Student: The target is a 2Fe-2S ferredoxin-type domain-containing protein from the PVC group.

Target sequence: MATCKVTFLPANVTVEVDPDDLPQRSEGEPGSLLDIALHNAVEIQHACGGNGVCGTCMVFIEAGMENLSETTEDELDTLQRRPDNATNSRLACQAVVKGDVTVRVPE

Starting antibody Fv, with heavy (HC) and light (LC) chains each numbered sequentially: VH: QVQLVESGGGVVQPGRSLRLSCAASGFWEDLLLLHWVRQAPGKGLEWVALIFRFRPKTYYSDSVKGRFTISRDNSKNTLYLQLKSLRPDDTAVYYCVGFEPDEGGTFYDHWGQGTLVTVSS VL: DIQMTQSPSSLSASIGDRVTITCRASRHIGYSLNWYQHKPGRAPKLLIYEASNLRAGVPSRFSGSGSGTDFTFTISSLQPEDFATYYCQQQGRHGLAFGGGTKVDIK

Folding the sequences together gives this model.
């Protein structure tokens, strides 16, 4: 049972998660970056409560994009309303972790 | 600007039904989250229900689950709340609330003026 | 799901006083907390969003701070129009959670 490492920057917090035993839901999709962050006291904005409609939980994936759930059309629509949207952007509330990932939380 | 106007409140006997309406003018398509919130006399604000503009998902507070139904008609720019099996403790002013995204990635909220529902025998 | 514990439930203050209201969430919610002013016969009015951001047109005497579970709302110098009930509000995935309210009355 290999765990995966989720690193949050700039806070520089690394959390080990078991993909087969994801943390209890807080906000966002179960096992999402937001869910993991809030369980580990990493602060990420989520003005819509983690429902993927507001874009305030947008983060930048610095490594391991392939280790996140696929981006849906709904997520893409929300991301493109952000002026700072980038090709490595994800909504933390929608991006479910499947392996090692490094995430930059916008300041 | 978005304006929200509630209607359909009134005095009804326990066990009866009402339908509340919330008509929107302005940018209906920009209201991504649509809520009902109520305030009973002498009490604080209480969330009632949520519907999304573009998803078929709804959520209800435990106090109304199974009795109230939130819905929308996007062609009429209107939010609805169907209140069934009304009880005296459902007596409240009912507000509709719409959340519009800000260009900066937050929300502007829009509240109606409220409509009074009184449930008494 | 989330319980918002607001205190005090009421207070009496004079014009010019500093007023402080607190709100505690039952679990970590990051910055996802708003502050509303509510006067009888009117709709609630958003003052502070995402814990500390002043909504446009709201006077600078209003402020908010905090993150995680503990949040504070402050009126630096109470004005006659500030006598109202104040609510903290969390936007959750499954709906809203309001604090019990703080009624600010004339001393």
């Amino acid at each position: 049972m290999a765990t995966c490492k989720v690193t949050f920057l700039p806070a520089n917090v690394t959390v080990e998660v078991d993909p087969d035993d994801l943390p209890q839901r807080s906000e966002g999709e179960p096992g999402s970056l937001l869910d993991i962050a809030l369980h580990n006291a990493v602060e990420i904005q989520h003005a819509c409560g983690g429902n993927g409609v507001c874009g305030t939980c947008m983060v930048f994936i610095e490594a391991g994009m392939e280790n996140l759930s696929e981006t849906t059309e709904d997520e893409l629509d929300t991301l493109q309303r952000r002026p700072d949207n980038a090709t490595n952007s994800r909504l933390a509330c929608q991006a479910v972790v499947k392996g090692d990932v490094t995430v930059r939380v916008p300041e | 600007q978005v304006q929200l106007v509630e209607s359909g409140g009134g005095v009804v006997q326990p066990g009866r039904s009402l339908r509340l309406s919330c008509a929107a003018s302005g940018f209906w398509e920009d209201l991504l989250l649509l809520h009902w919130v109520r305030q009973a006399p002498g009490k604080g604000l209480e969330w009632v229900a949520l519907i999304f503009r573009f998803r078929p998902k709804t959520y209800y507070s435990d106090s109304v689950k199974g009795r109230f139904t939130i819905s929308r008609d996007n062609s009429k720019n209107t939010l609805y709340l169907q209140l069934k099996s009304l009880r005296p403790d459902d007596t409240a002013v009912y507000y509709c609330v719409g959340f519009e995204p800000d260009e900066g990635g937050t929300f502007y909220d829009h509240w109606g003026q409220g409509t009074l529902v009184t449930v008494s025998s | 799901d989330i319980q918002m514990t607001q205190s005090p439930s009421s207070l009496s203050a004079s014009i010019g006083d500093r007023v402080t209201i607190t709100c505690r969430a039952s679990r970590h919610i990051g910055y996802s907390l708003n502050w509303y002013q509510h006067k009888p016969g009117r709709a609630p009015k958003l003052l502070i969003y995402e814990a500390s951001n002043l909504r446009a047109g709201v006077p600078s005497r209003f402020s908010g701070s905090g993150s995680g579970t503990d949040f504070t709302f402050t009126i630096s110098s109470l004005q006659p129009e500030d006598f109202a009930t104040y609510y903290c509000q969390q936007q959750g995935r499954h709906g809203l959670a309001f604090g019990g309210g703080t009624k600010v009355d004339i001393k």

Tutor: All structures and binding effects here are computed estimates that experiments would have to confirm.

Student: What does LC G30K do?

Tutor: It is expected to hurt. This CDR-L1 glycine only grazes target L38, E43 and H46, and with lysine the complex cannot be modelled reliably. A long side chain may not fit here, despite the nearby negative charge.

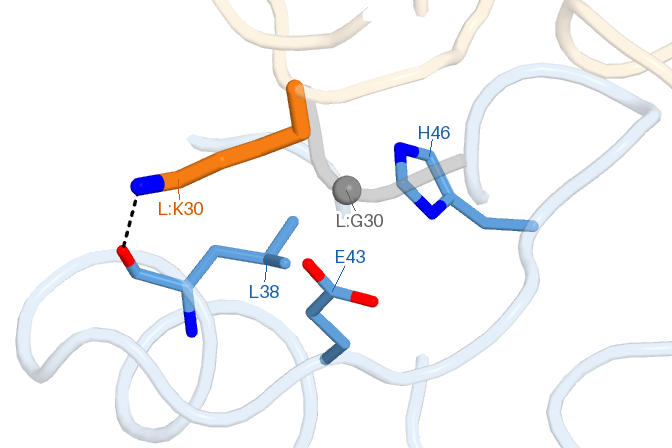
LC G30K near target L38, E43 and H46, with the old side chain gray, the new one orange and target residues blue. Throughout, dashed lines are the polar contacts of just the one model drawn; the text goes by what most predictions agree on, which may be fewer bonds.

Student: And LC G30N?

Tutor: Predicted affinity is about the same. The shorter asparagine rests against target E43 and hydrogen-bonds to the I44 backbone. However, LC E50 loses target A47 and LC R27 sits near the like-charged target R25, perhaps cancelling the gain. The parent sequence stays.

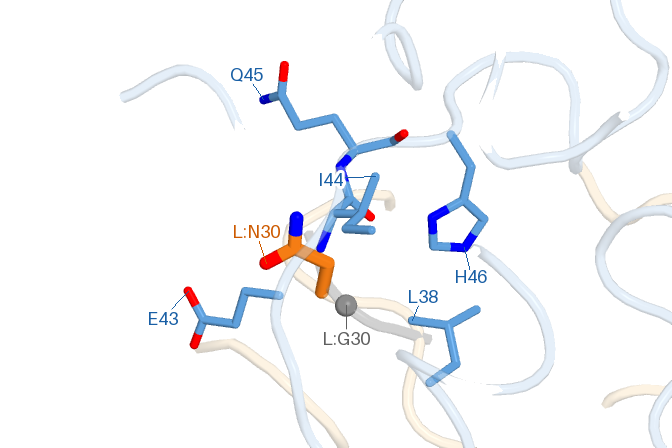
LC G30N near target E43 and I44.

Student: What about HC F107Y with LC S32Y?

Tutor: This variant is predicted to bind much more weakly. In the parent sequence, HC F107 in CDR-H3 covers target A47, C48 and C54, while LC S32 in CDR-L1 hydrogen-bonds to the target H46 backbone. No dependable binding arrangement emerges with the tyrosines; either could crowd these loops.

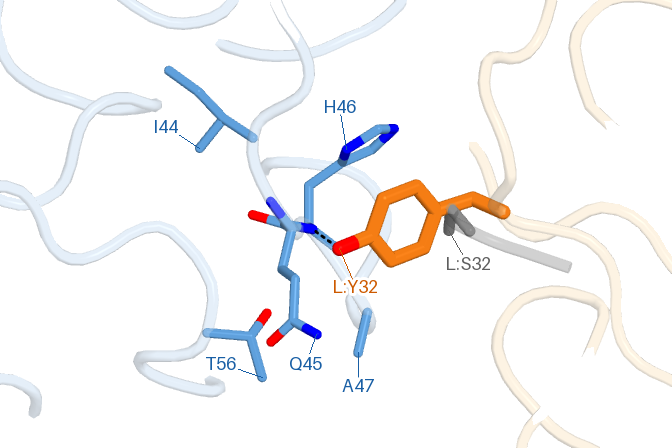
LC S32Y near target H46 and A47.

Student: How about HC L33P with HC R55M?

Tutor: Predicted affinity is far lower, and the antibody's placement becomes uncertain. HC L33 normally lies against target C48 and V53, and HC R55 hydrogen-bonds to the target N51 backbone. Proline could distort CDR-H1, and methionine cannot donate that bond, but their effects are inseparable here.

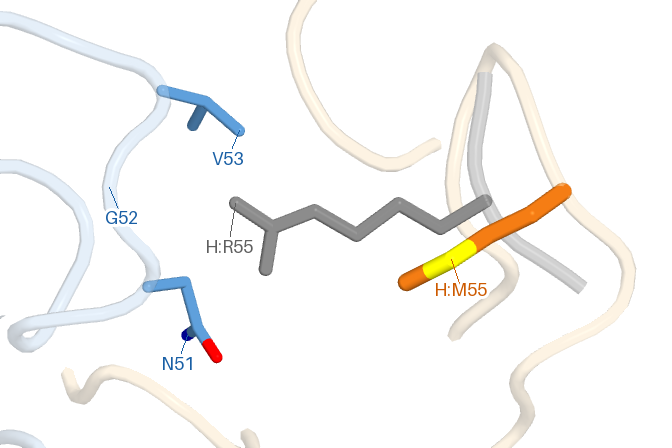
HC R55M near target N51, G52 and V53.

Student: And HC R55A alone?

Tutor: That is expected to hurt, again without a reliable model of the complex. Alanine cannot reach the target N51 backbone, which suggests that this CDR-H2 position needs arginine's length and hydrogen-bond donors.

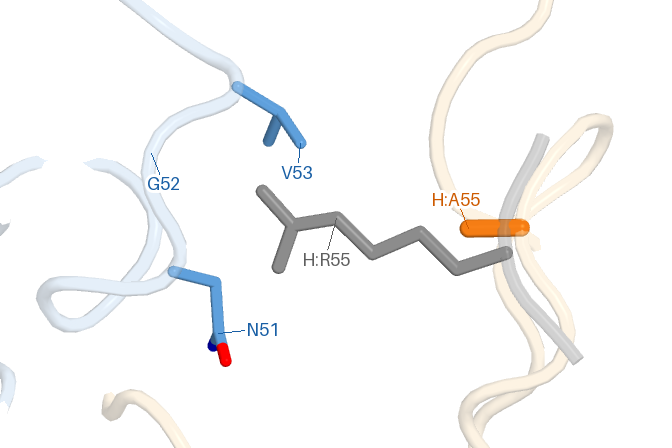
HC R55A near target N51, G52 and V53.

Student: What happens with HC L32F?

Tutor: The variant is predicted to bind far more weakly. The CDR-H1 leucine nestles against target V53, whereas phenylalanine yields no convincing fit. Both are hydrophobic, so the larger, rigid ring is the likely problem.

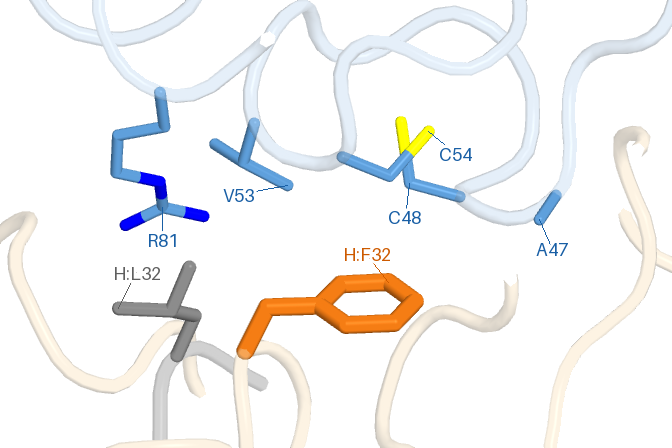
HC L32F near target V53 and C54.

Student: What about HC G104S with LC Y31K?

Tutor: Predicted affinity is much higher, and this becomes the parent sequence. In CDR-L1, lysine keeps tyrosine's packing against target E43 and adds a salt bridge. LC H28 also gains a backbone hydrogen bond to target S26, though HC L33 loses target V53. HC 104 has no lasting target contact as either residue. Charge pairing is a plausible explanation, but neither replacement is tested alone.

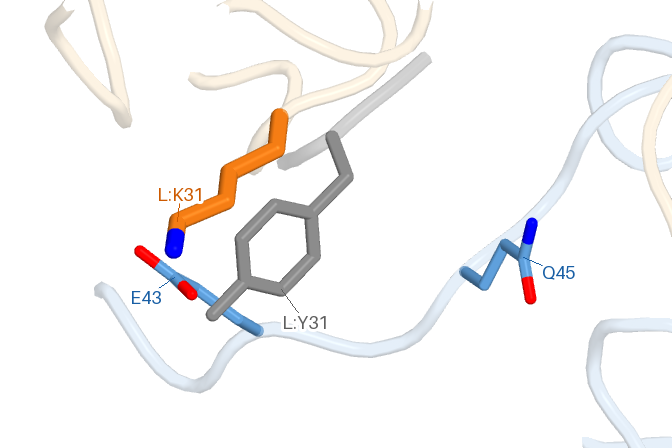
LC Y31K near target E43 and Q45.

Student: And HC G105F with HC T106H?

Tutor: Predicted affinity is essentially unchanged, so neither is kept. Both CDR-H3 positions start out only brushing the target. Phenylalanine now leans on target T56 and R82, while histidine still just skims Q45. Added contact apparently need not improve the fit.

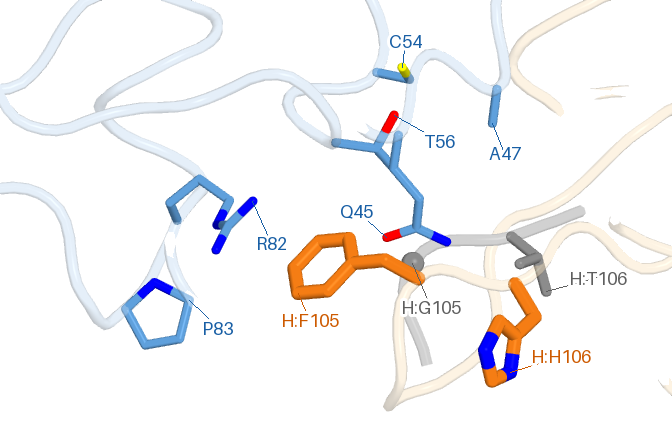
HC G105F and HC T106H near target Q45, T56 and R82.

Student: What about LC Q91N with LC R93K, in CDR-L3?

Tutor: Together they are expected to hurt considerably. LC 91 trades packing against target C48 for a hydrogen bond to the A47 backbone. LC K93 keeps the salt bridge to target E29 but loses backbone hydrogen bonds to E27 and N51, gaining one to S26. HC F107 also leaves target C48 as HC F99 moves in. The pair seems to reseat the interface unfavorably.

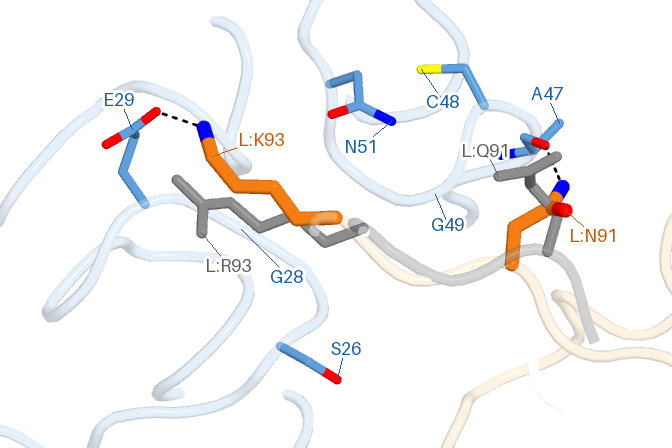
LC Q91N and LC R93K near target E29, A47 and C48.

Student: And LC E50L with LC R93D?

Tutor: Predicted affinity is far lower, with no trustworthy placement on the target. LC E50 in CDR-L2 normally lies against target Q45, and LC R93 pairs with target E29. Aspartate could turn that attraction into repulsion, although leucine may contribute too.

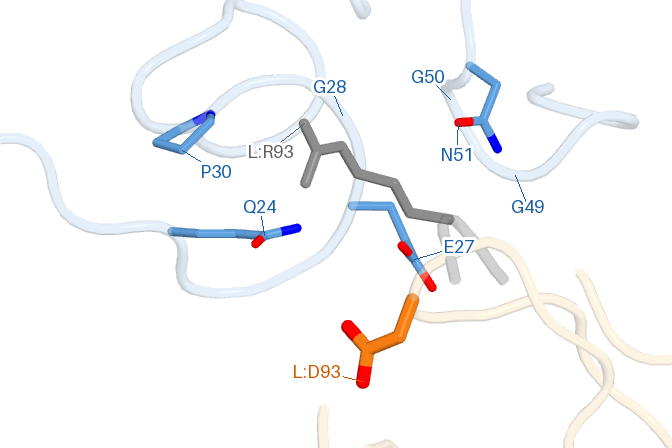
LC R93D near target E27, G28 and N51.

Student: What does LC S32N do?

Tutor: It is expected to help, and it joins the parent sequence. By this stage the serine only rests against target H46. Asparagine keeps that contact and hydrogen-bonds to the H46 backbone, probably because its amide reaches a little farther.

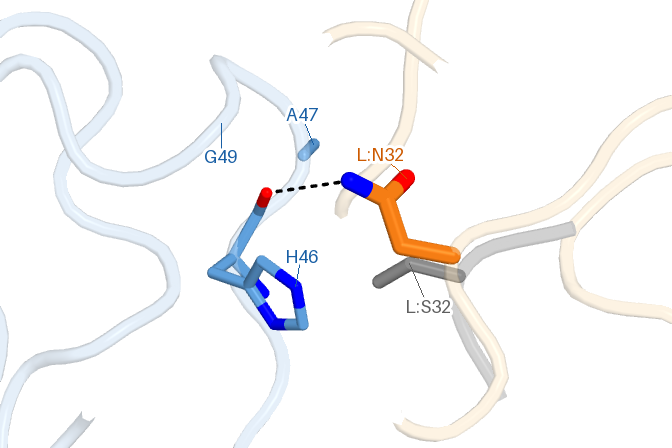
LC S32N near target H46.

Student: How about LC R93E?

Tutor: This variant is predicted to bind more weakly. Glutamate finds a salt bridge with target R25, but gives up arginine's bridge to E29, its packing against G28 and E29, and the backbone hydrogen bond with G49. This acidic loop seems to prefer a positive partner.

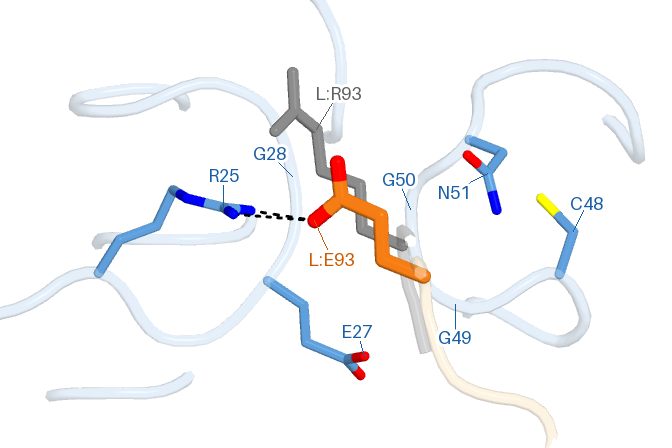
LC R93E near target R25, E27 and G49.

Student: And HC G105R with LC N32H?

Tutor: Predicted affinity is lower. HC 105 keeps its backbone hydrogen bond to target Q45, and arginine pairs with target D84, but also approaches the positive R82. The LC histidine retains the contacts with target H46 and adds A47. Repulsion or crowding could be responsible; the pair cannot tell us which.

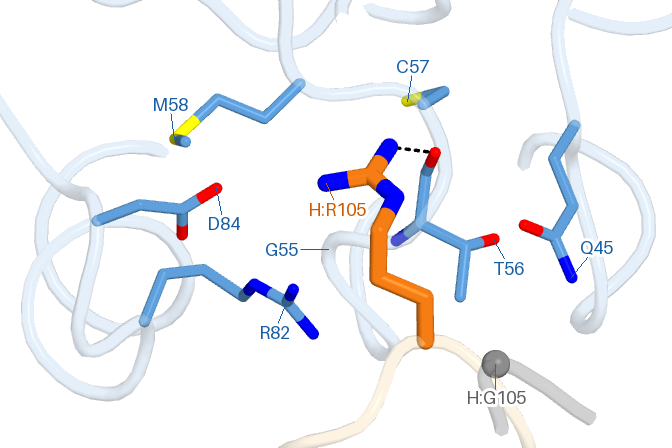
HC G105R near target Q45, R82 and D84.

Student: What about LC G92Y?

Tutor: It is expected to hurt. Like the glycine, tyrosine makes only glancing contact with target C48, G49 and N51. Meanwhile, LC R93 loses its backbone hydrogen bond to target N51, and LC R27 approaches the like-charged target R25. The ring may disturb CDR-L3 while offering little in return.

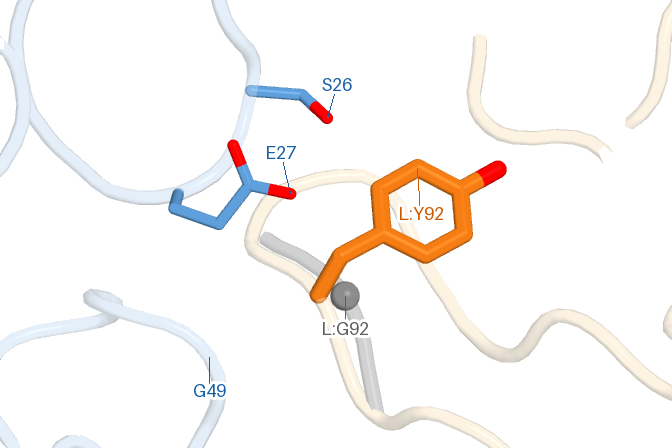
LC G92Y near target S26, E27 and G49.

Student: And HC F52I?

Tutor: The variant is predicted to bind more tightly and becomes the parent sequence. Both side chains at this CDR-H2 position touch target N51 and V53, so local contacts do not explain it. The smaller isoleucine may let CDR-H3 settle differently: HC P101 gains target A47 and a backbone hydrogen bond to R81, and HC E103 meets target R81, while HC F107 releases target A47 and C48.

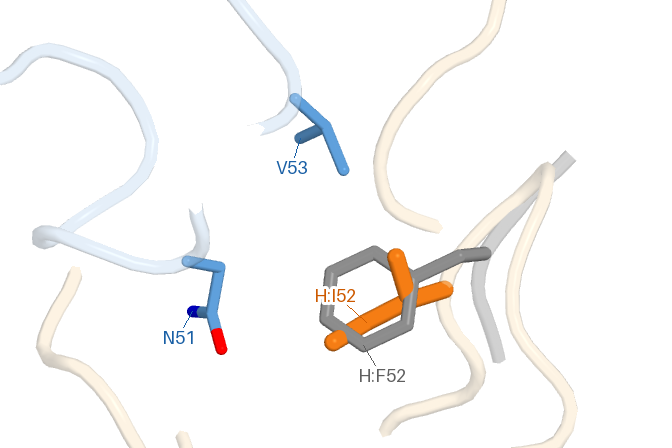
HC F52I near target N51 and V53.

Student: What about HC R55E with HC G105Q?

Tutor: Predicted affinity is much lower. HC R55 now hydrogen-bonds to the target G52 backbone and forms a salt bridge with D74; glutamate holds no stable contact. HC Q105 gains packing against target R82, but HC P101 loses target A47 and R81. Given the alanine result, losing arginine is the likelier cause, though glutamine may share the blame.

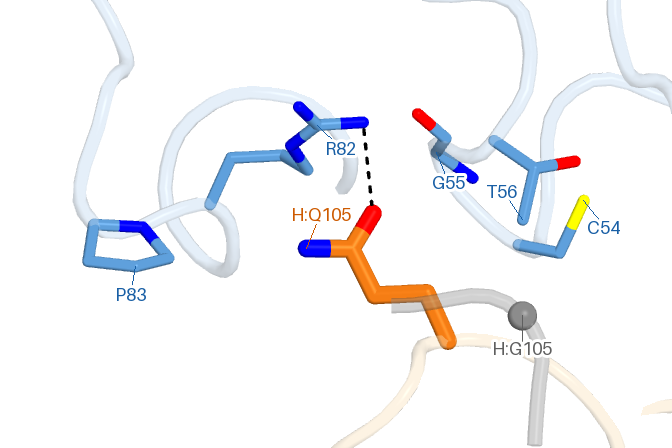
HC G105Q near target T56 and R82.

Student: And LC R93K alone?

Tutor: Predicted affinity hardly changes, so arginine stays. Lysine preserves the salt bridge to target E29 and backbone hydrogen bonds to G49 and N51, while losing the bond to E27 and some packing. Positive charge seems to be what matters. This also casts suspicion on LC Q91N in the earlier pair, although the parent sequence differs.

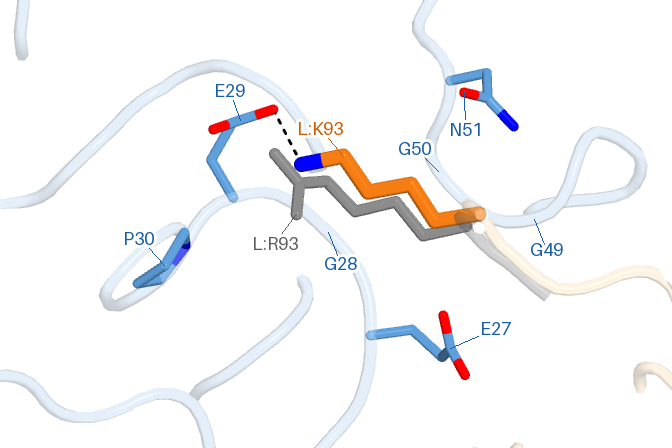
LC R93K near target E29, G49 and N51.

Student: Which design comes out best overall?

Tutor: The one carrying HC F52I, HC G104S, LC Y31K and LC S32N. It is predicted to bind far more tightly than the start, with a confidently modelled interface.

Final sequence: VH: QVQLVESGGGVVQPGRSLRLSCAASGFWEDLLLLHWVRQAPGKGLEWVALIIRFRPKTYYSDSVKGRFTISRDNSKNTLYLQLKSLRPDDTAVYYCVGFEPDESGTFYDHWGQGTLVTVSS VL: DIQMTQSPSSLSASIGDRVTITCRASRHIGKNLNWYQHKPGRAPKLLIYEASNLRAGVPSRFSGSGSGTDFTFTISSLQPEDFATYYCQQQGRHGLAFGGGTKVDIK

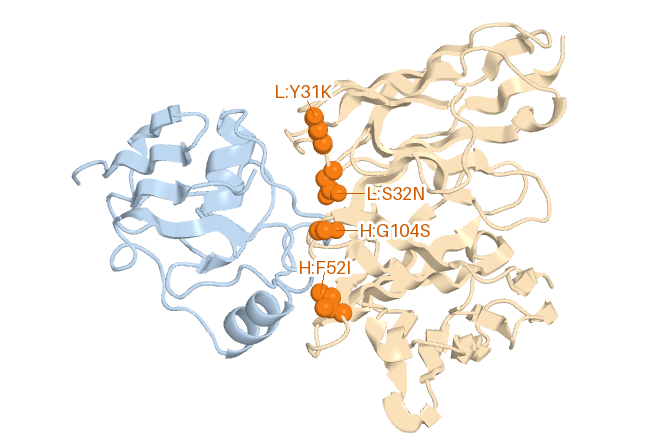
The final complex, with the target pale blue, the binder pale orange and side chains that differ from the start as orange spheres.

Student: So what does this target want from a binder?

Tutor: The predictions favor positive side chains facing its acidic residues: arginine or lysine at LC 93 for target E29, arginine at HC 55 for target D74, and probably lysine at LC 31 for target E43. LC R27 pairs with target E27 too, though no variant tests it.

They also favor aliphatic packing on the target loop from A47 to C54, supplied by HC L32, L33, I52 and P101. Polar contacts complete the interface, with asparagine at LC 32 for target H46 and, tentatively, glutamine at LC 91 against target C48.

The predictions argue against aromatic rings at HC 32 and LC 92, lysine at LC 30, a negative charge at LC 93, and giving up HC R55.